Designing a nanobody against the Hazenella coriacea inhibitor of cysteine peptidase

The target is the inhibitor of cysteine peptidase from Hazenella coriacea: MEEPNEEKIFKLSNKLSPITKVDFTMLILNQTDHGKTIQLKLQDRIQLKLTENPSTGYTWLEEITPRIDIVKLEHEEIVPNHSTSGGQSTHQWIFQAVKPGRKMLRFVYQRPWVKSVTGQENVFEISIVITNR

The starting nanobody, numbered sequentially rather than by an antibody scheme, is: QVQLVESGGGSVQAGGSLRLSCAASGVTSRLIMMGWFRQAPGKQREFVAAIRVSTGYPYYADSVKGRFTITRDNAKNTMYLQMDSLKPEDTAVYYCNALVRDPNYRRESYWGQGTQVTVSS

Structure prediction before any mutation:
């Protein structure tokens, strides 16, 4: 793409490629997306951002799902939201759509060894629907 | 079969330090978190510290924050608890816990046998 002849190659590539030159989508989600159904094509990704306060001992835990999954976890990290360490943080996951199908992703905000937290404010859920491109 | 083996417990004077280790073996499922709990005589088992395996992020009970440090060696599936500025109130049996993702849908906890920590005045 940086060479003089790349304009011709790019045009041929485009000519062949509205279907084969796929822009894979990254959808960015947060707490306000709770309860939504998310439509993805194969290879699309979601980045889920949920707020947590690690100094309280609470964290987001994914509810365990069957081994074979239509999404693949590519990345997980916890990033401070403020200038001071130990303050409020953002827990981030990147999931990639790898198989057609439908699945609910469900996360519970709890202290890790306390069983079950009642109340809806401690749950995040989305439905993922994945189709072929 | 997941097995957890604690070591490093013992007796120390107030203000002293101890370092606990917990070695995990037989982990065939995804290991989510490792952590430490403690139980003093006549009290309920309470949370002390934990570390999230995927990120290395530490969690601490308020009573130990700033005094205890949890770390993990990924290569050995071994977790450490550095306990500084120990107080008599820290006297307890310390238990290692591993939280694993069960391939059949559930998170499961596994516990070690416990190691005694005694802090005298």

All structures and effects on binding described here are computed predictions, and none has been measured in a laboratory.

1. The starting nanobody is our first template, the design to beat. What does Y57L+Y59W do to its CDR2 loop, where Y57 rests on target P54 and I78, and Y59 touches target P54 and hydrogen-bonds to target T59? The mutant is predicted to bind worse. It has no reliable modelled placement, so neither mutation can be singled out.

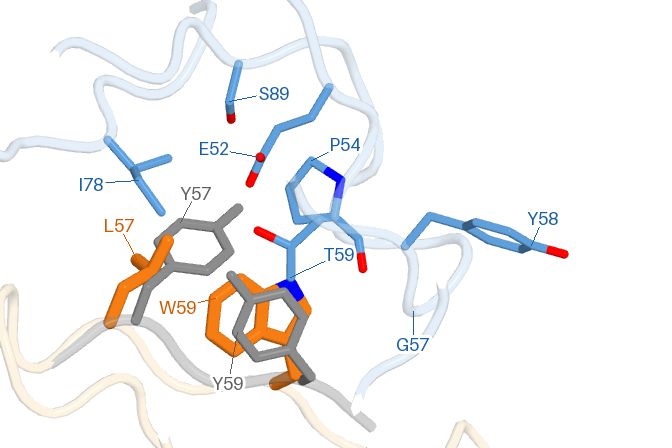
Y57L+Y59W is shown with old side chains in gray, new ones in orange, and target residues, including P54, T59 and I78, in blue. Each close-up shows one of several predicted models, with close polar atoms joined by dashes; the text follows the consensus of the predictions, so the two can differ.

2. What about Y57K+L99H+V100T, given that Y57 lies against target P54 and I78, L99 meets target P112, and V100 has no steady partner? Predicted affinity is far lower, and the binding arrangement is uncertain. Putting charged or polar groups at two nonpolar contacts is a plausible cause.

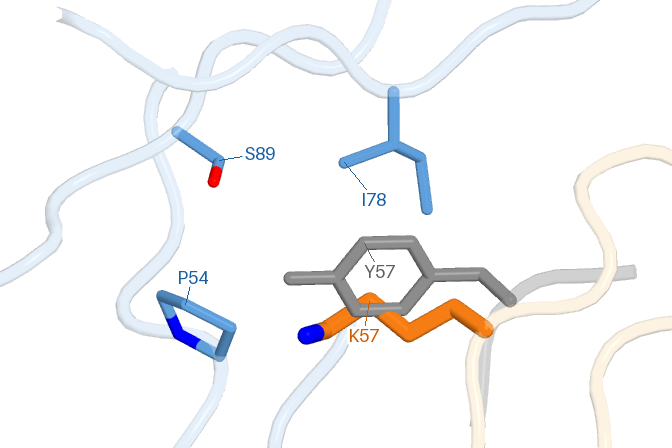
Y57K is shown near target P54, I78 and S89.

3. How does Y57D fare alone, replacing the ring on target P54 and I78 with aspartate? It is a poorer predicted binder, again without a dependable placement. A short, charged side chain probably covers this hydrophobic patch poorly and is costly to remove from water.

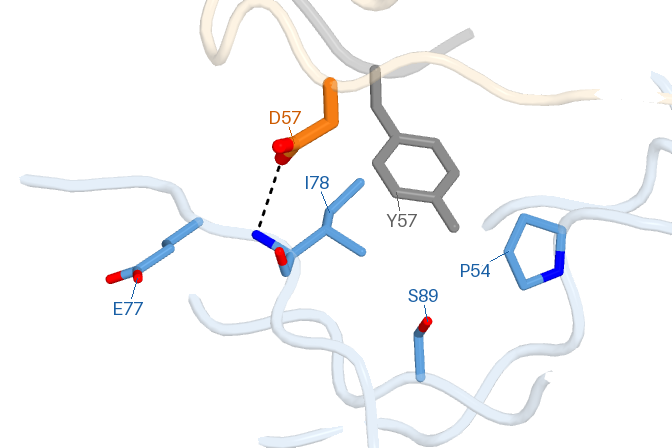
Y57D is shown near target P54, E77 and I78.

4. What happens when T55G removes the CDR2 side chain that leans on target E76? The design underperforms in silico, and its contacts cannot be read with confidence. Glycine may both give up that packing and make the loop more flexible.

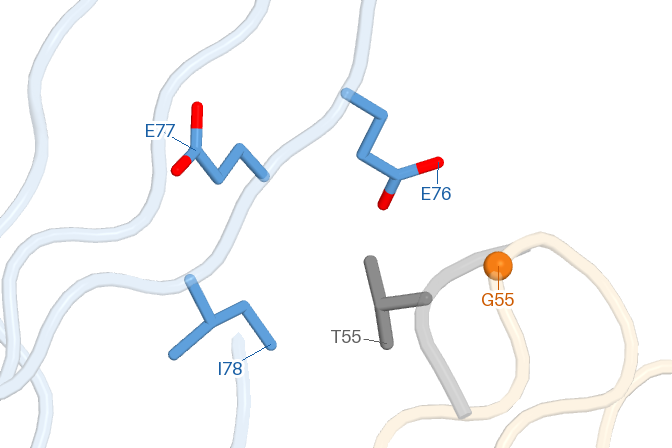
T55G is shown beside target E76, E77 and I78.

5. Binder R52 forms a salt bridge with target E76, hydrogen-bonds to target T59 and the W60 backbone, and touches target H91. What follows from R52N+R106K+S109A, whose other two sites only graze target I64 and W113? Predicted affinity is lower. N52 keeps just a hydrogen bond to target E76, K106 still grazes target I64, and A109 has no steady contact. Losing the arginine network is the likeliest cause, though it is not isolated here.

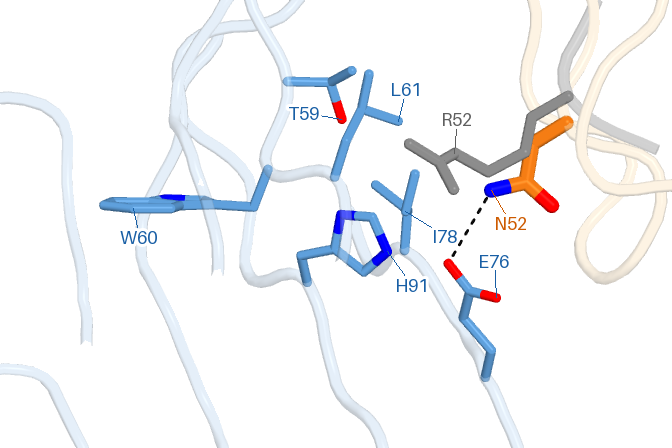
R52N is shown with target T59, W60, E76 and H91.

6. What does Y57F do, removing only the hydroxyl from the ring on target P54 and I78? The mutant is predicted to bind better and becomes the template. F57 keeps both contacts and adds target P80. A patch of two prolines and an isoleucine seems to suit a wholly nonpolar ring.

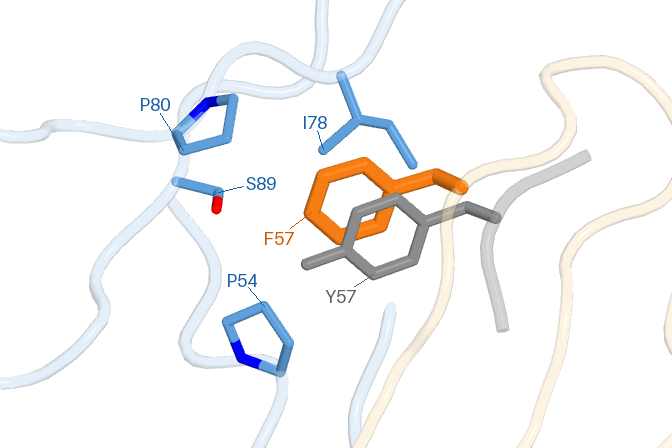
Y57F is shown with target P54, I78 and P80.

7. In CDR3, Y105 lies on target I64 and P66, while R107 touches target L61 and hydrogen-bonds to target Q110. How does Y105W+R107H compare? It underperforms the template in silico. W105 adds target T65, and H107 stays on target L61 but trades the Q110 bond for one to the target's E62 backbone. These contacts do not readily explain the decline.

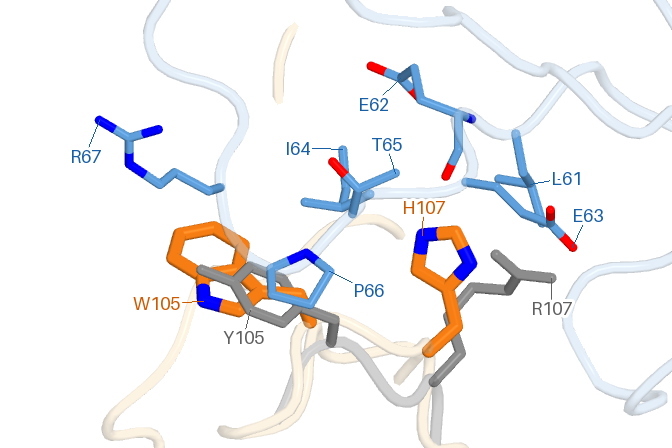
Y105W+R107H is shown with target L61, E62, I64, T65 and P66.

8. What if R52S alone puts serine where arginine reaches target T59, W60, E76 and H91? The result is a poorer predicted binder. S52 makes no lasting contact, and binder L99 also loses its hold on target L61. Serine presumably lacks both the reach and the charge that this site calls for.

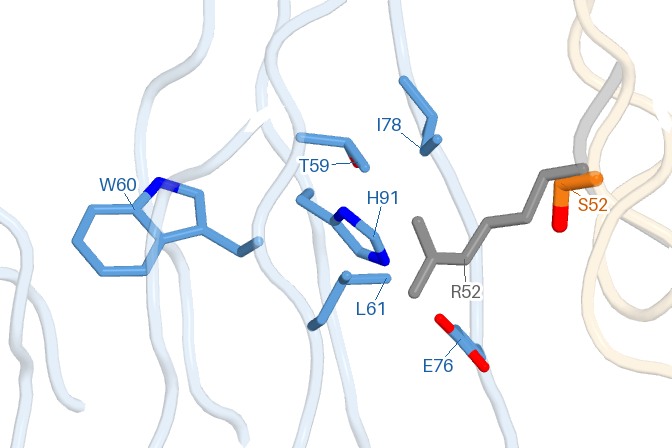
R52S is shown with target T59, W60, E76 and H91.

9. Binder F57 covers target P54, I78 and P80, Y59 hydrogen-bonds to target E52 and T59, and R107 meets target L61 and Q110. Where does F57V+Y59R+R107H lead? Predicted affinity is far lower, and no trustworthy placement emerges. Removing both rings around target P54 may be responsible, although R107H could contribute.

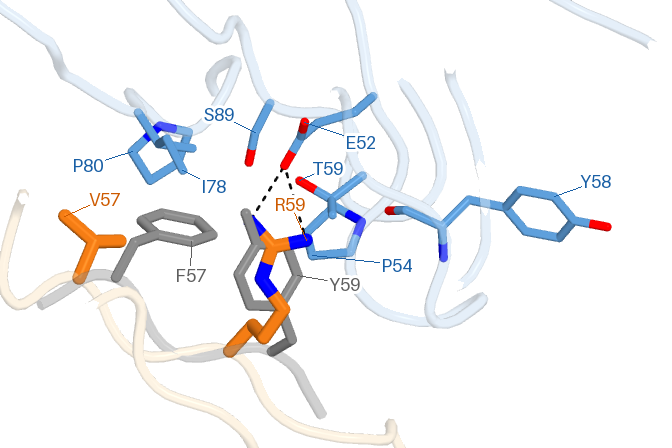
F57V+Y59R is shown with target E52, P54, T59, I78 and P80.

10. What comes of L31I+R107N, when L31 has no steady partner and R107 engages target L61 and Q110? This design is predicted to bind worse. I31 remains uninvolved, N107 loses the hydrogen bond and only brushes target L61, and binder L99 slips off that leucine. Asparagine is probably too short to stand in for arginine.

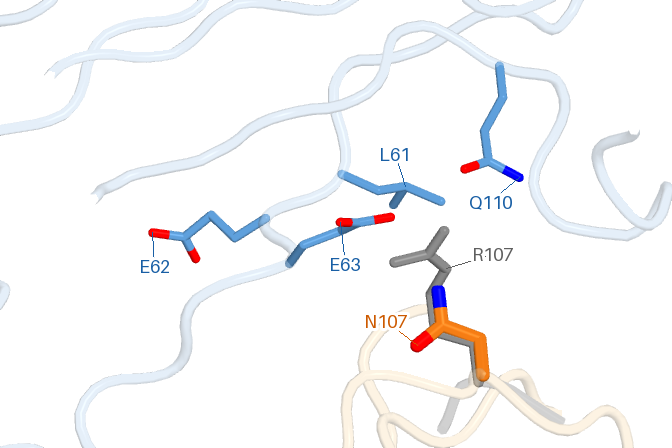
R107N is shown with target L61, E62 and Q110.

11. How does Y59I+Y105S fare, replacing one tyrosine on target E52, P54 and T59 and another on target I64 and P66? It is a much poorer predicted binder. I59 sits against target P54, G57 and T59 but makes neither hydrogen bond, S105 loses steady contact, and binder L99 leaves target L61. Weakening two separate patches at once may explain the size of the drop.

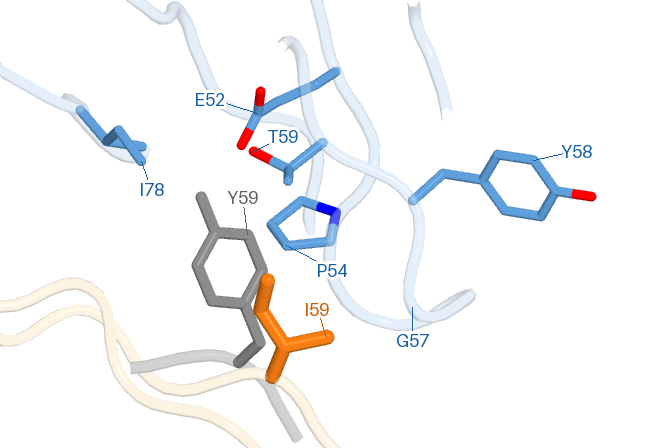
Y59I is shown with target E52, P54, G57 and T59.

12. In the template's CDR3, L99 touches target L61 and P112, and R101 hydrogen-bonds to the target's E62 backbone. What does L99F+R101Y bring? It outperforms the template in silico, and both mutations are carried forward. F99 keeps the same partners, while Y101 keeps the backbone bond and adds packing against target I64. Binder R30 and W111 also gain contacts, with target I64 and W113 respectively. The rings may fill this surface more fully, but their contributions cannot be separated.

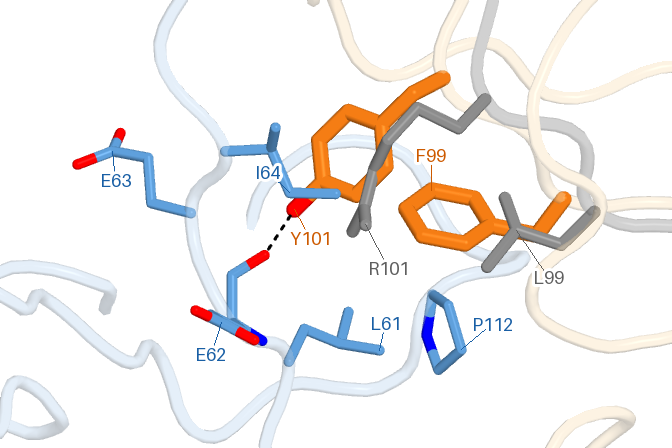
L99F+R101Y is shown with target L61, E62, I64 and P112.

13. What about R52K+F99L, which puts lysine among target T59, W60, E76 and H91 and restores leucine where F99 meets target L61 and P112? It is predicted to bind far worse. K52 keeps the salt bridge and hydrogen-bonds to target H91, but loses the bonds to target T59 and W60. L99 retains only target P112. Lysine's single amine probably cannot replace arginine's branched set of hydrogen-bond donors, though the reversion may share the blame.

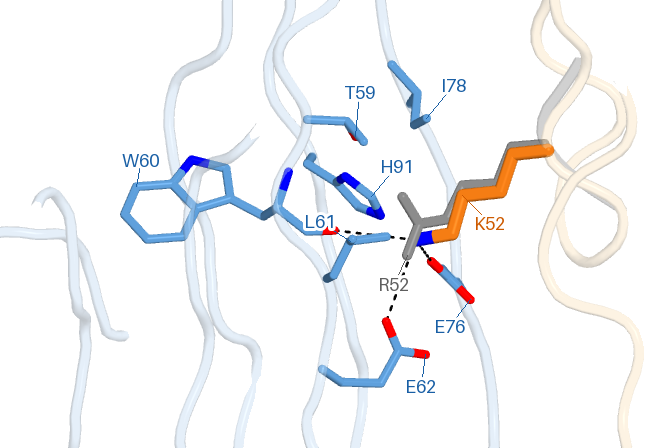
R52K is shown with target T59, W60, E76 and H91.

14. Binder T55 rests on target E76 and E77, P103 has no steady partner, and S109 skims target P112 and W113. What is the effect of T55V+P103S+S109N? Predicted affinity is higher, and all three mutations enter the template. V55 meets target E76 and I78, binder R52 also gains that isoleucine, and S103 stays uninvolved. N109 hydrogen-bonds to the target's P112 backbone and lies against its W113. The added nonpolar packing, the new bond or both could account for the gain.

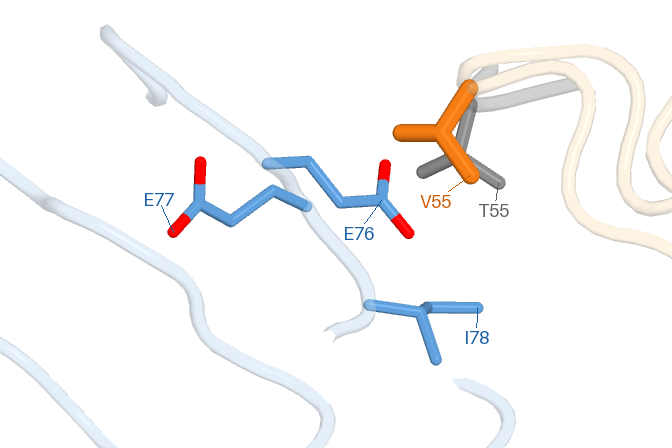
T55V is shown beside target E76, E77 and I78.

15. What happens with V100T+Y105G, where V100 has no regular contact and Y105 spans target I64, T65 and P66? The mutant is a poorer predicted binder. T100 finds no partner and G105 only grazes target I64, so the missing ring is the likelier cause.

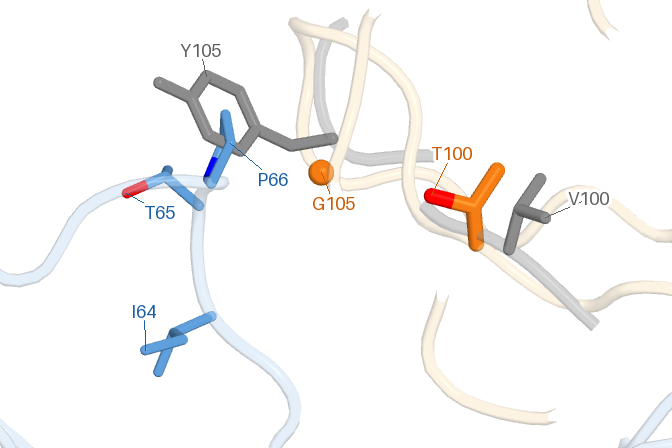
V100T+Y105G is shown with target I64, T65 and P66.

16. How does M34E+Y105G+R107N compare, given that M34 has no steady target contact, Y105 covers target I64 to P66, and R107 bonds to target Q110? It underperforms in silico. Neither E34 nor N107 holds on to the target, and G105 merely brushes target I64. The lost CDR3 contacts offer one explanation, and a charge at position 34, which usually faces the nanobody core, offers another.

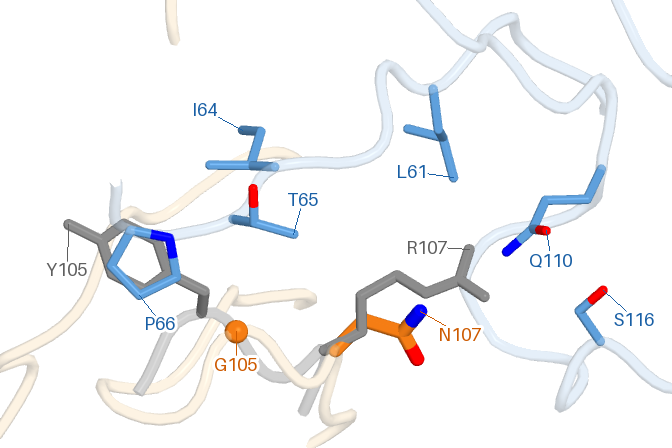
Y105G+R107N is shown with target L61, I64, P66 and Q110.

17. What does V100T+Y101Q do, when V100 has no steady partner and Y101 bonds to the target's E62 backbone and covers its I64? Predicted affinity is about the same, so the template stays. T100 remains uninvolved, Q101 only skims target I64, and binder R52 loses target H91. However, binder R107 picks up a bond to the target's E62 backbone, which may offset those losses.

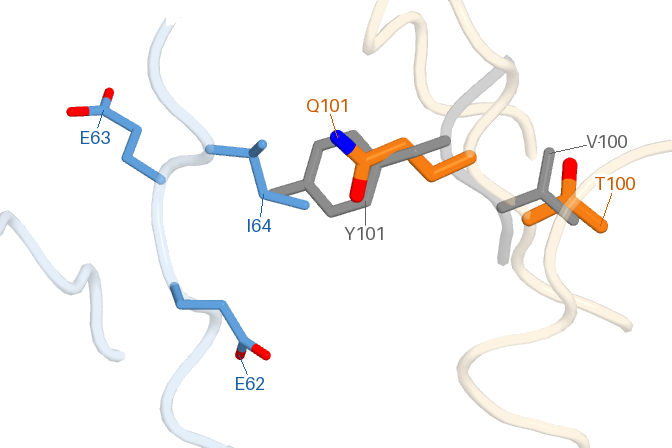
V100T+Y101Q is shown with target E62, E63 and I64.

The best design overall comes from trial 14 and carries T55V+Y57F+L99F+R101Y+P103S+S109N. It is predicted to bind far better than the starting nanobody, with moderate confidence in the modelled interface.

Its sequence is: QVQLVESGGGSVQAGGSLRLSCAASGVTSRLIMMGWFRQAPGKQREFVAAIRVSVGFPYYADSVKGRFTITRDNAKNTMYLQMDSLKPEDTAVYYCNAFVYDSNYRRENYWGQGTQVTVSS

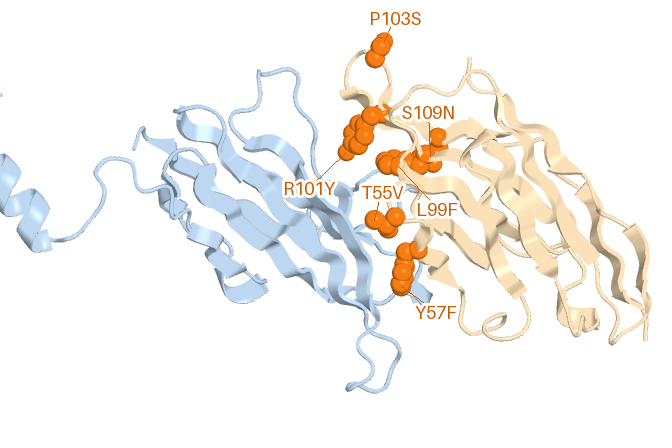
The final complex is shown with the target in pale blue, the binder in pale orange, and side chains that differ from the start as orange spheres.

What, then, does this target want from a binder? In CDR2, the predictions favor arginine at 52 to link target T59, W60 and E76, and phenylalanine at 57 to cover target P54, I78 and P80. Single mutations support both choices. They also favor tyrosine at 59, which combines packing with hydrogen bonds to target E52 and T59, and a small branched side chain such as valine at 55.

In CDR3, where the evidence comes from combined mutations, the predictions favor phenylalanine at 99 against target L61 and P112, tyrosine at 105 over target I64 to P66, arginine at 107 reaching target Q110, and asparagine at 109 bonding to the target's P112 backbone. Position 101 appears more tolerant. Binder M33 on target P112, S54 on target E76, and F37, F47 and W111 around target W113 complete the modelled interface, though no trial tests them. The predictions argue against replacing binder R52, putting charge at 57, or trimming the side chains at 55, 59, 105 and 107.